# Editing a nanobody against a winged helix-turn-helix protein

The target is a winged helix-turn-helix domain-containing protein from Betaproteobacteria, and the sequence here may be just one of its domains. The nanobody's site consists mostly of β-strands, bordered by a few helix and loop residues.

Target sequence: MEKEKAPQTRREALEQIRREHSGNSISTQCARLEAALDRLGSITTFEASRLLDIYHPPARALNLRKRGFQILTVRATVETEAGKRHRVGKYVLLARPQAVAT

Starting nanobody: EVQLVESGGGLVQPGGSLTLSCAASGFTFGDFVMAWYRQAPGKKRELVAGIDNVTTTLYMDSVKGRFTISRDNAKNSVYLQMNSLRAEDTAVYYCAARDISDDSASPVVDYWGQGTLVTVSS

Predicted structure:
Amino acid sequence: MEKEKAPQTRREALEQIRREHSGNSISTQCARLEAALDRLGSITTFEASRLLDIYHPPARALNLRKRGFQILTVRATVETEAGKRHRVGKYVLLARPQAVAT
Amino acid sequence: EVQLVESGGGLVQPGGSLTLSCAASGFTFGDFVMAWYRQAPGKKRELVAGIDNVTTTLYMDSVKGRFTISRDNAKNSVYLQMNSLRAEDTAVYYCAARDISDDSASPVVDYWGQGTLVTVSS
């Protein structure tokens, strides 16, 4: 029986995912996005680009949606070090694909 | 203390309509994505519809055009209008909340309601 682990920082989790799925192919970028959503439940478009080396986060989210991932794109406010507020896209996972009996 | 309380379930004939409500308390409602899930006898719980803290919605294909999710932030409530109901819509319906401001590792749903039963039967 697996208990919830102590939280690691969001940055640490994203960097680990990037290292676990190295490379630049579309399939590798989708694997990184999938892993981030699976482990963290959500990820901003900024995080996907900057921390997961995903060139086109909306395109990779579409690839996952076509695979049955139910992802809601929301607008989230983030604050920079300079105190400026920015509205960015955020992908929120609501359901994984159902297992297919085929 | 966070609470999600569903209401509005019942018995309805095929082709009928029903409105589910979920009253939320114990958190800042505007920080959450709200969703409805359902679980039919012998099946896994499945997403029905979701709504962000503004107006963006997501529907499963099986309910598109028949169901409408909405929220009223002044009343801390989320609703599911179900029209053109079918026998396959029979399930326990759960209100769910997902904190979109949360940076912790909480991958799916933060809070669940107790559920309300919808039975579609002639």
């Amino acid at each position: 029986m697996e208990k919830e682990k102590a939280p690691q920082t969001r940055r640490e989790a994203l960097e680990q995912i990037r290292r676990e799925h190295s490379g630049n192919s579309i399939s590798t970028q989708c694997a990184r996005l999938e892993a981030a959503l699976d482990r963290l439940g959500s990820i901003t478009t900024f995080e996907a680009s900057r921390l997961l080396d995903i060139y086109h986060p909306p395109a990779r989210a579409l690839n996952l949606r076509k695979r049955g991932f139910q992802i809601l794109t929301v607008r989230a406010t983030v604050e920079t070090e300079a105190g400026k507020r920015h509205r960015v896209g955020k992908y929120v996972l609501l359901a994984r694909p159902q297992a297919v009996a085929t | 203390e966070v609470q999600l309380v569903e209401s509005g379930g019942g018995l309805v004939q095929p082709g009928g309509s029903l409105t589910l409500s979920c009253a939320a308390s114990g958190f800042t409602f505007g920080d959450f994505v709200m969703a409805w899930y359902r679980q039919a006898p012998g099946k896994k719980r499945e997403l029905v519809a979701g709504i962000d803290n503004v107006t963006t919605t997501l529907y499963m294909d099986s309910v598109k055009g028949r169901f409408t999710i909405s929220r009223d932030n002044a009343k801390n409530s989320v609703y599911l209008q179900m029209n053109s109901l079918r026998a396959e819509d029979t399930a326990v319906y759960y209100c769910a909340a997902r904190d979109i401001s949360d940076d912790s590792a909480s991958p799916v749903v933060d809070y669940w309601g107790q559920g309300t039963l919808v039975t579609v039967s002639s």

Every structure and outcome below is computed, with nothing measured in a laboratory. Residues are numbered sequentially along each chain, without an antibody numbering scheme.

At the start, the nanobody's framework and first two binding loops, CDR1 and CDR2, cover target Q70, I71, L72, V74, L94 and A95. CDR3 reaches target R10, L40, G41, V74 and K90. Each candidate is built from and compared with the working design, the best version so far, and its edits carry forward only if it ranks higher.

## Candidate 1: I100→E

Problem: In CDR3, I100 rests against target V74, and its backbone hydrogen-bonds to target K90. What happens with glutamate here?

Solution: The candidate ranks lower and is set aside. It cannot be placed reliably on the target, so its contacts are unknown. A charge is probably unwelcome beside hydrophobic target V74.

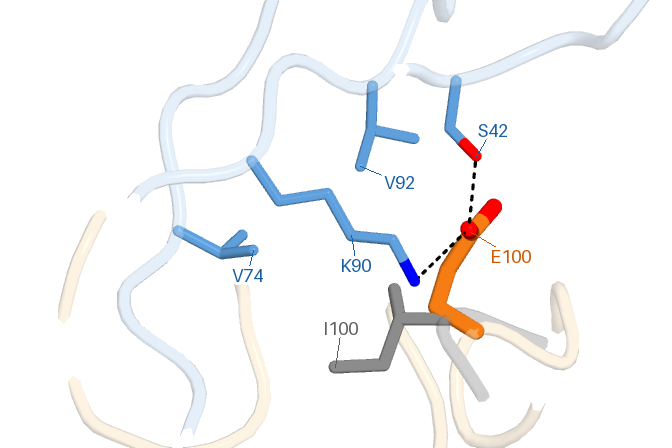
I100→E near target S42, V74, K90 and V92, with the old side chain gray, the new one orange and target residues blue. Dashes in these pictures mark polar contacts in a single prediction; a bond that most other predictions lack is treated as absent in the text.

## Candidate 2: S106→G

Problem: S106 in CDR3 only grazes target L40 and G41. Does removing its side chain matter?

Solution: The candidate underperforms in silico, so serine stays. Glycine brushes the same residues and target R39, which explains little. It may make the loop too flexible.

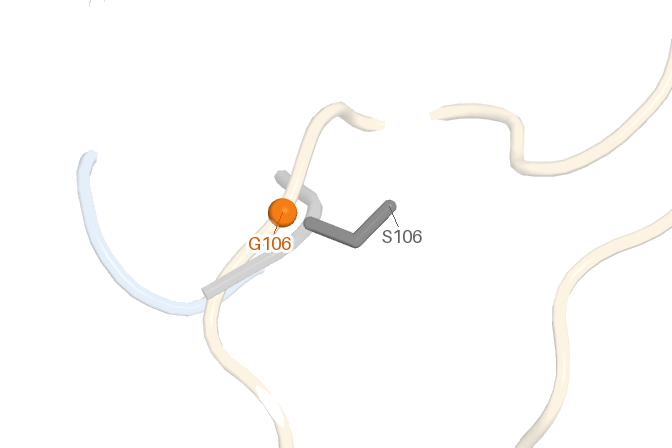
S106→G, with no target residue close enough to draw.

## Candidate 3: V33→L + I51→F

Problem: V33 in CDR1 sits against target L72, which I51 in CDR2 just reaches. How do larger hydrophobic residues fare?

Solution: The modelled interface deteriorates, and neither edit is kept. Binder L33 spans target L72, V92 and L94, while F51 makes no lasting contact. Elsewhere, binder R98 gains a hydrogen bond to the target L93 backbone, but binder L58 loses target I71 and L72. Added bulk from either edit may shift the nanobody's seating.

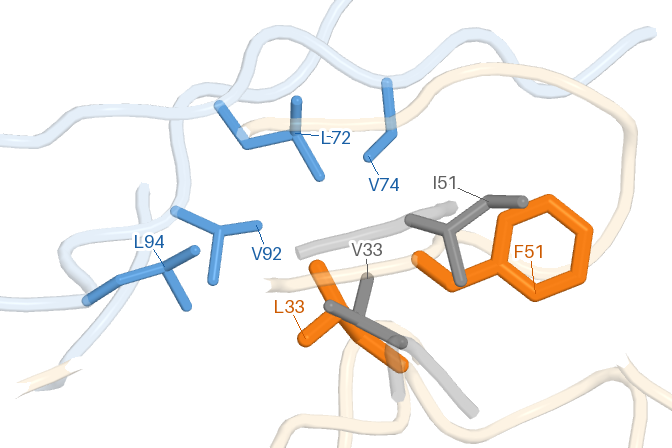
V33→L + I51→F with target L72, V74, V92 and L94.

## Candidate 4: S104→Y

Problem: S104 in CDR3 lightly touches target L40. What does a tyrosine ring change?

Solution: The ranking is about level, and serine remains. Tyrosine only skims target K3 and R10, which suggests a peripheral position.

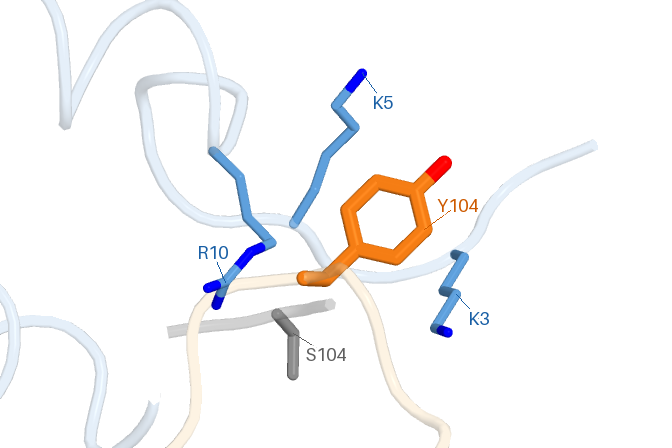
S104→Y with target K3, K5 and R10.

## Candidate 5: R98→Y + A105→T

Problem: In CDR3, R98 lies against target G41 and hydrogen-bonds to the backbone of target L40 and G41, while A105 grazes target R39 and L40. What follows from replacing both?

Solution: The pair is inferior by the score and is dropped. Binder Y98 trades arginine's contacts for packing against target V92, and T105 has no consistent partner. A flexible, positive side chain may suit the nearby backbone carbonyls better than a ring, though neither edit is isolated.

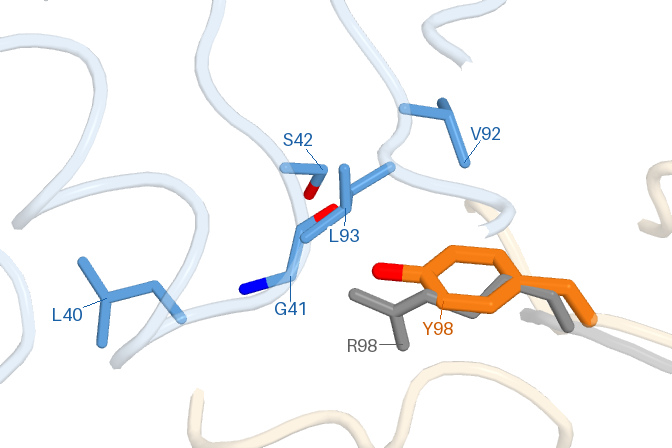
R98→Y with target L40, G41, S42, V92 and L93.

## Candidate 6: S101→Y

Problem: S101 in CDR3 has no persistent contact with the target. Does tyrosine make a difference?

Solution: The candidate is predicted to bind better and becomes the working design. Binder Y101 lies across target A76 and T77 and hydrogen-bonds to the T77 backbone. Tyrosine apparently spans a gap that serine cannot, bringing both a ring and a hydroxyl to the strand.

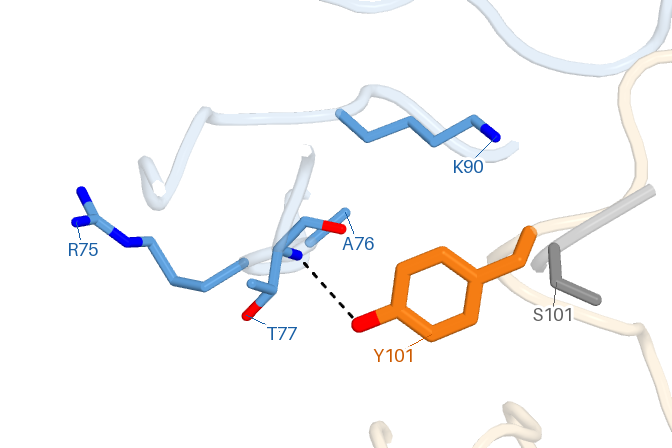
S101→Y with target R75, A76, T77 and K90.

## Candidate 7: Y101→D

Problem: Binder Y101 now engages target A76 and T77, with target K90 nearby. How does aspartate compare?

Solution: It ranks lower, so tyrosine stays. Aspartate makes only glancing contact with those residues. The backbone of binder D103 gains a hydrogen bond to target R10, while binder V108 loses target L93. Aspartate seems too short to do tyrosine's job.

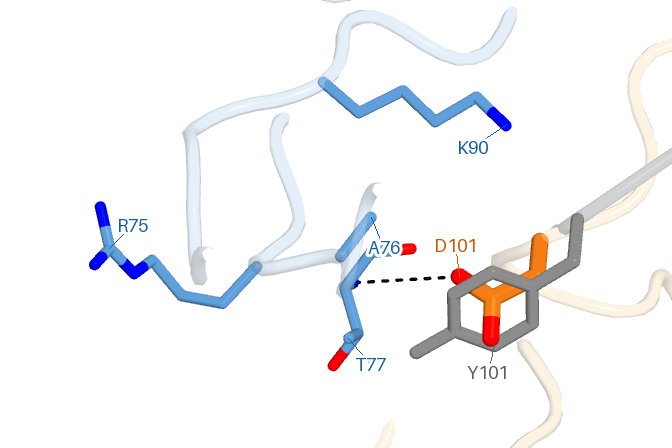
Y101→D with target R75, A76, T77 and K90.

## Candidate 8: Y101→F

Problem: Binder Y101 both packs and hydrogen-bonds at target A76 and T77. What if only its hydroxyl is removed?

Solution: Phenylalanine is predicted to bind worse and is not adopted. It still meets target A76 but loses both the packing and the hydrogen bond at target T77. The hydroxyl likely anchors the ring along the strand.

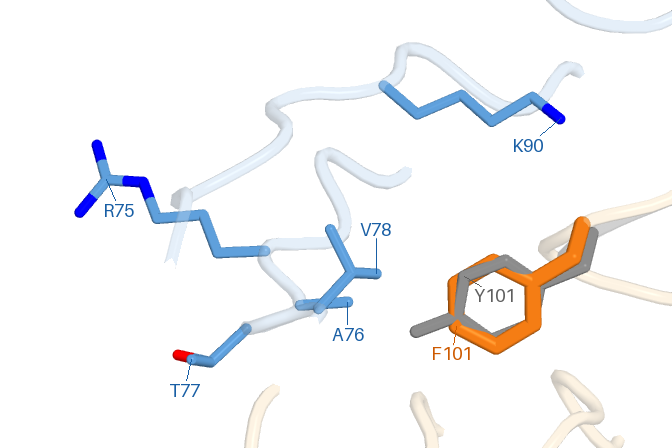
Y101→F with target R75, A76, T77, V78 and K90.

## Candidate 9: V108→W

Problem: V108 in CDR3 leans on target L93. What does the much larger tryptophan do?

Solution: The candidate roughly ties, and valine is retained. Tryptophan spreads over target G41, L93, L94, A95 and R96. The contacts alone do not explain the tie, though the cost of accommodating the ring may cancel its wider coverage.

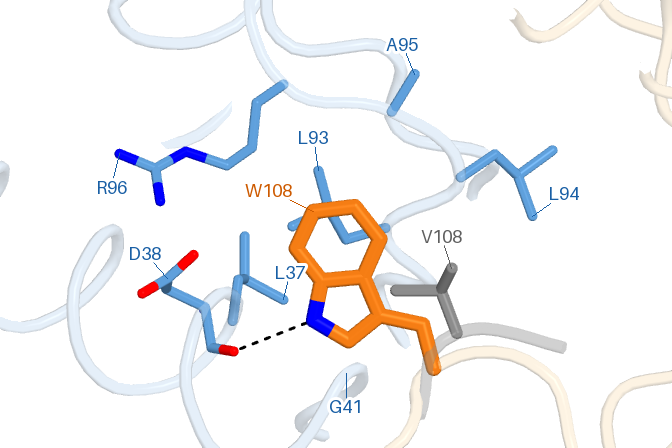
V108→W with target residues including G41, L93, L94, A95 and R96.

## Candidate 10: Y59→N + Y101→W

Problem: Y59 in CDR2 has no regular target partner, while binder Y101 contacts target A76 and T77. How do asparagine and tryptophan perform together?

Solution: They underperform in silico, and both tyrosines stay. Binder N59 is likewise unengaged. Binder W101 keeps the packing but lacks the hydrogen bond to target T77. That fits a role for the hydroxyl, although Y59→N could also contribute.

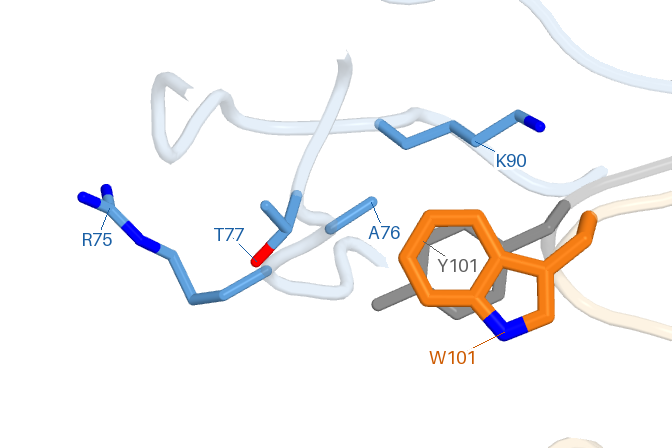
Y101→W with target R75, A76, T77 and K90.

## Candidate 11: N53→S + V54→E

Problem: Neither N53 nor V54 in CDR2 consistently touches the target. What comes of placing serine and glutamate there?

Solution: The modelled interface improves, and both edits join the working design. Binder E54 forms a salt bridge with target R87, while S53 stays unengaged. The charge pair is a plausible cause, but neither edit is tested alone.

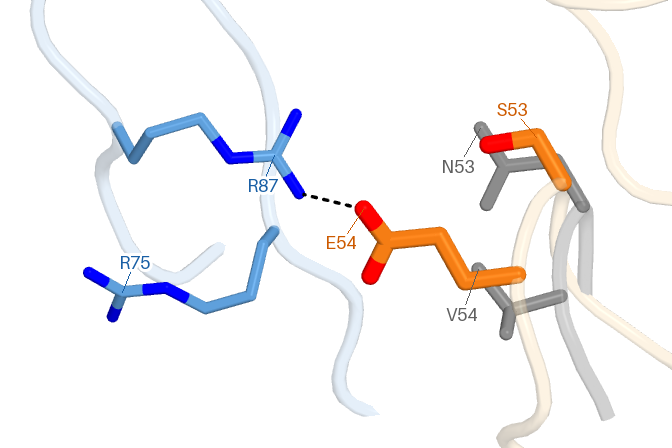
N53→S + V54→E with target R75 and R87.

## Candidate 12: R98→F

Problem: Binder R98 now packs against target G41 and V92 and hydrogen-bonds to the backbone of target G41 and L93. How does phenylalanine fare?

Solution: The candidate is inferior by the score, so arginine remains. The ring contacts target V92 and L94, without the hydrogen bonds. Binder V33 loses target L94, and binder V108 loses target L93 and L94. An aromatic residue here appears to mismatch the polar backbone and disturb its neighbors.

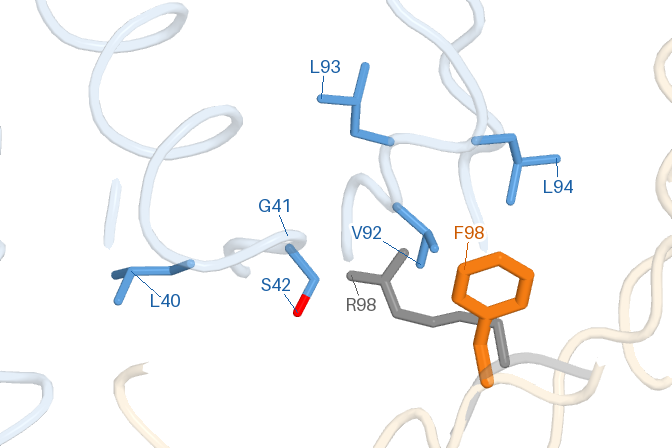
R98→F with target residues including G41, V92, L93 and L94.

## Candidate 13: R98→K + I100→V

Problem: Binder R98 contacts target G41, V92 and L93, while binder I100 now touches target V74 and A76 and bonds to K90. What do two conservative edits change?

Solution: Predicted binding is about the same, and neither carries forward. Lysine keeps the packing against target G41 and V92 without arginine's hydrogen bonds. Valine keeps only its backbone bond to target K90, and binder V108 loses target L93. Positive charge and a slender shape may matter more at binder position 98 than particular hydrogen bonds.

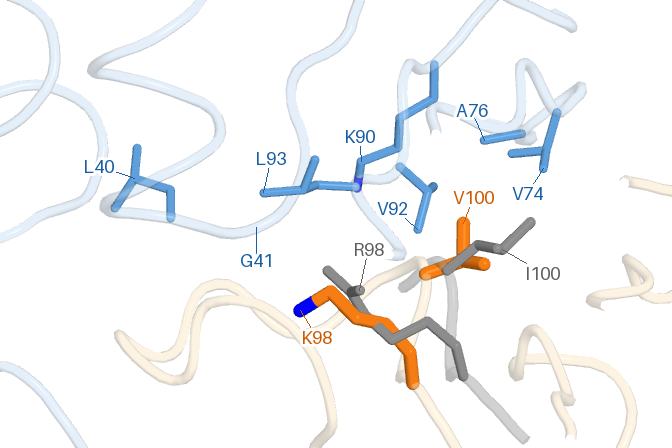
R98→K + I100→V with target residues including G41, V74, K90 and V92.

## Candidate 14: I100→V

Problem: The side chain of binder I100 meets target V74 and A76. What if it is shortened with binder R98 left in place?

Solution: The ranking holds about steady, and isoleucine stays. Valine gives up that packing but preserves the backbone hydrogen bond to target K90. A compact, branched hydrophobic residue seems sufficient here.

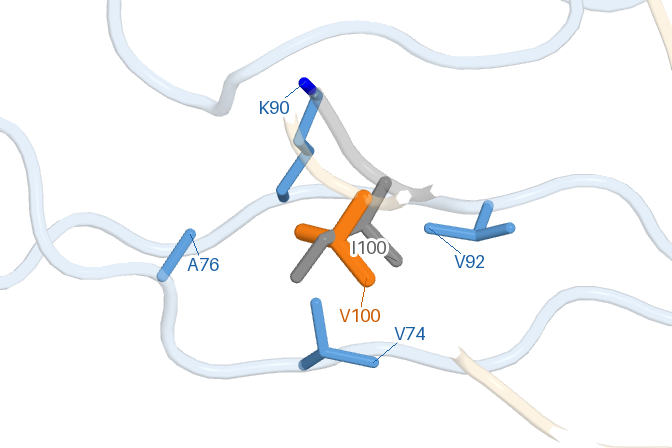
I100→V with target V74, A76, K90 and V92.

## Candidate 15: D52→M

Problem: D52 in CDR2 presses against target V74. What is the effect of methionine?

Solution: The candidate outperforms in silico and becomes the working design. Methionine contacts the same valine, and a nonpolar chain probably suits it better than a carboxylate, which is costly to take out of water. The salt bridge from binder E54 to target R87 disappears, so it seems dispensable in this setting.

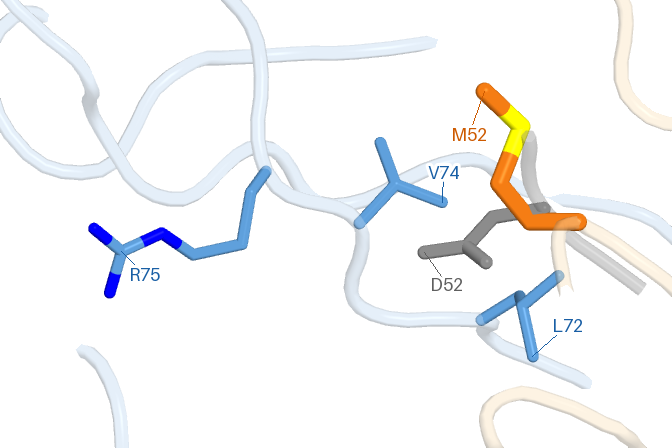
D52→M with target L72, V74 and R75.

## Candidate 16: V33→F

Problem: Binder V33 now nestles against target L72 and L94. How does an aromatic ring compare?

Solution: The candidate ranks far lower and is discarded. No dependable binding arrangement emerges, so there are no contacts to read. Together with the earlier candidate containing V33→L, this suggests limited room beside the target's leucines.

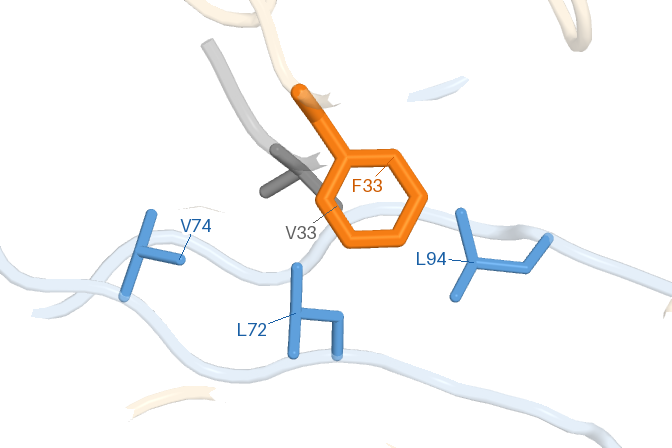
V33→F with target L72, V74 and L94.

## Candidate 17: I100→Y

Problem: Binder I100 currently touches target V74 and bonds through its backbone to target K90. What does tyrosine do here?

Solution: The modelled interface deteriorates sharply, and isoleucine is retained. Tyrosine keeps the bond and contacts target V74, A76, K90 and V92. However, binder Y101 loses its packing and hydrogen bond at target T77, and binder V33 loses target L94. The ring seems to gain its contacts by displacing more useful ones.

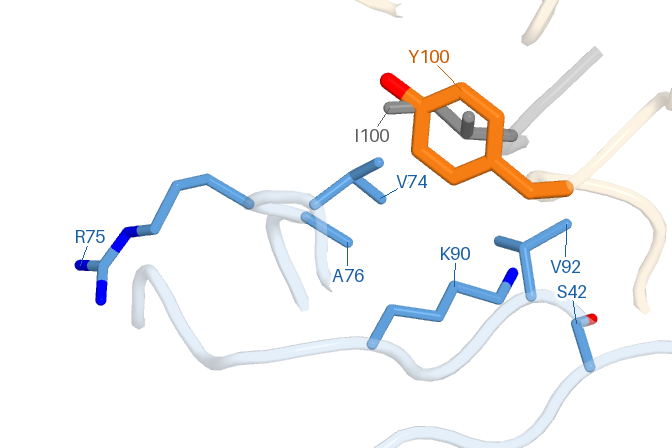
I100→Y with target residues including V74, A76, K90 and V92.

## Candidate 18: R98→E + I100→L

Problem: Binder R98 engages target G41, V92 and L93, and binder I100 engages target V74 and K90. What happens when a charge reversal accompanies a change in branching?

Solution: The candidate is predicted to bind far worse, and neither edit is kept. Its placement is too uncertain to assign contacts. Glutamate facing the target's backbone carbonyls is a likely liability, but leucine's share is unknown.

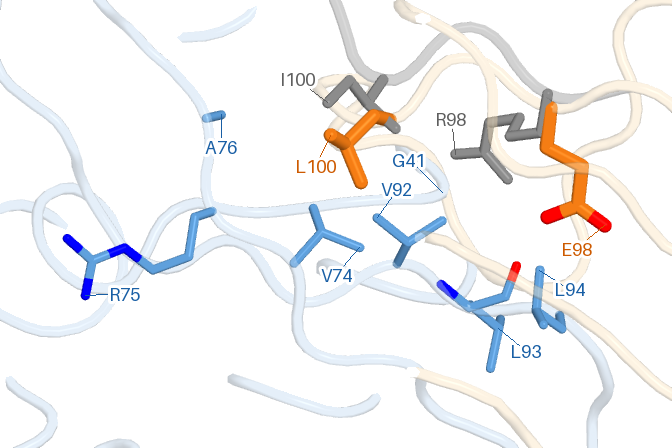
R98→E + I100→L laid onto the working design's pose, with target residues including G41, V74, V92 and L93.

## The final design: D52→M + N53→S + V54→E + S101→Y

Candidate 15 is the best of the series. It ranks far higher than the starting nanobody, and its interface is predicted with confidence.

Final sequence: EVQLVESGGGLVQPGGSLTLSCAASGFTFGDFVMAWYRQAPGKKRELVAGIMSETTTLYMDSVKGRFTISRDNAKNSVYLQMNSLRAEDTAVYYCAARDIYDDSASPVVDYWGQGTLVTVSS

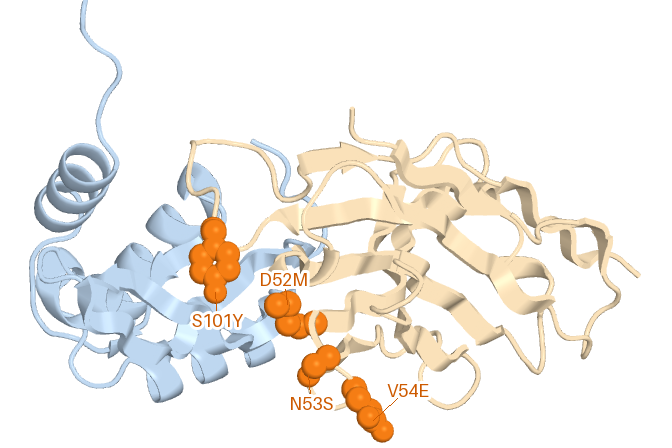
The whole final complex, with the target pale blue, the binder pale orange and side chains that differ from the start as orange spheres.

## What this target wants from a binder

The predictions favor a closely fitted, largely hydrophobic surface over the target's strands. Binder V33, L47, T56, L58, M60 and V108 together cover target Q70 to L72 and L93 to A95. Small valine is preferred at binder position 33, and methionine over aspartate at 52, facing target V74.

They also favor polar groups that reach the target's backbone. Binder Y37 bonds to target L94, binder R98 to target G41 and L93, and binder Y101 to target T77. Tyrosine is the best residue tried at 101. Position 98 appears to want a long, positive side chain, and 100 a compact hydrophobic one, isoleucine or valine, whose backbone bonds to target K90. Nearby, binder D103 touches target R10 and forms a salt bridge with target K90. Binder S53 and E54 are supported only as a pair.

The predictions argue against aromatic rings at binder positions 33, 98 and 100, negative charge at 100, 101 and probably 98, and glycine at 106. Extra bulk at 104 or 108 brings no clear gain. A larger side chain is most promising where it fills a gap without dislodging its neighbors.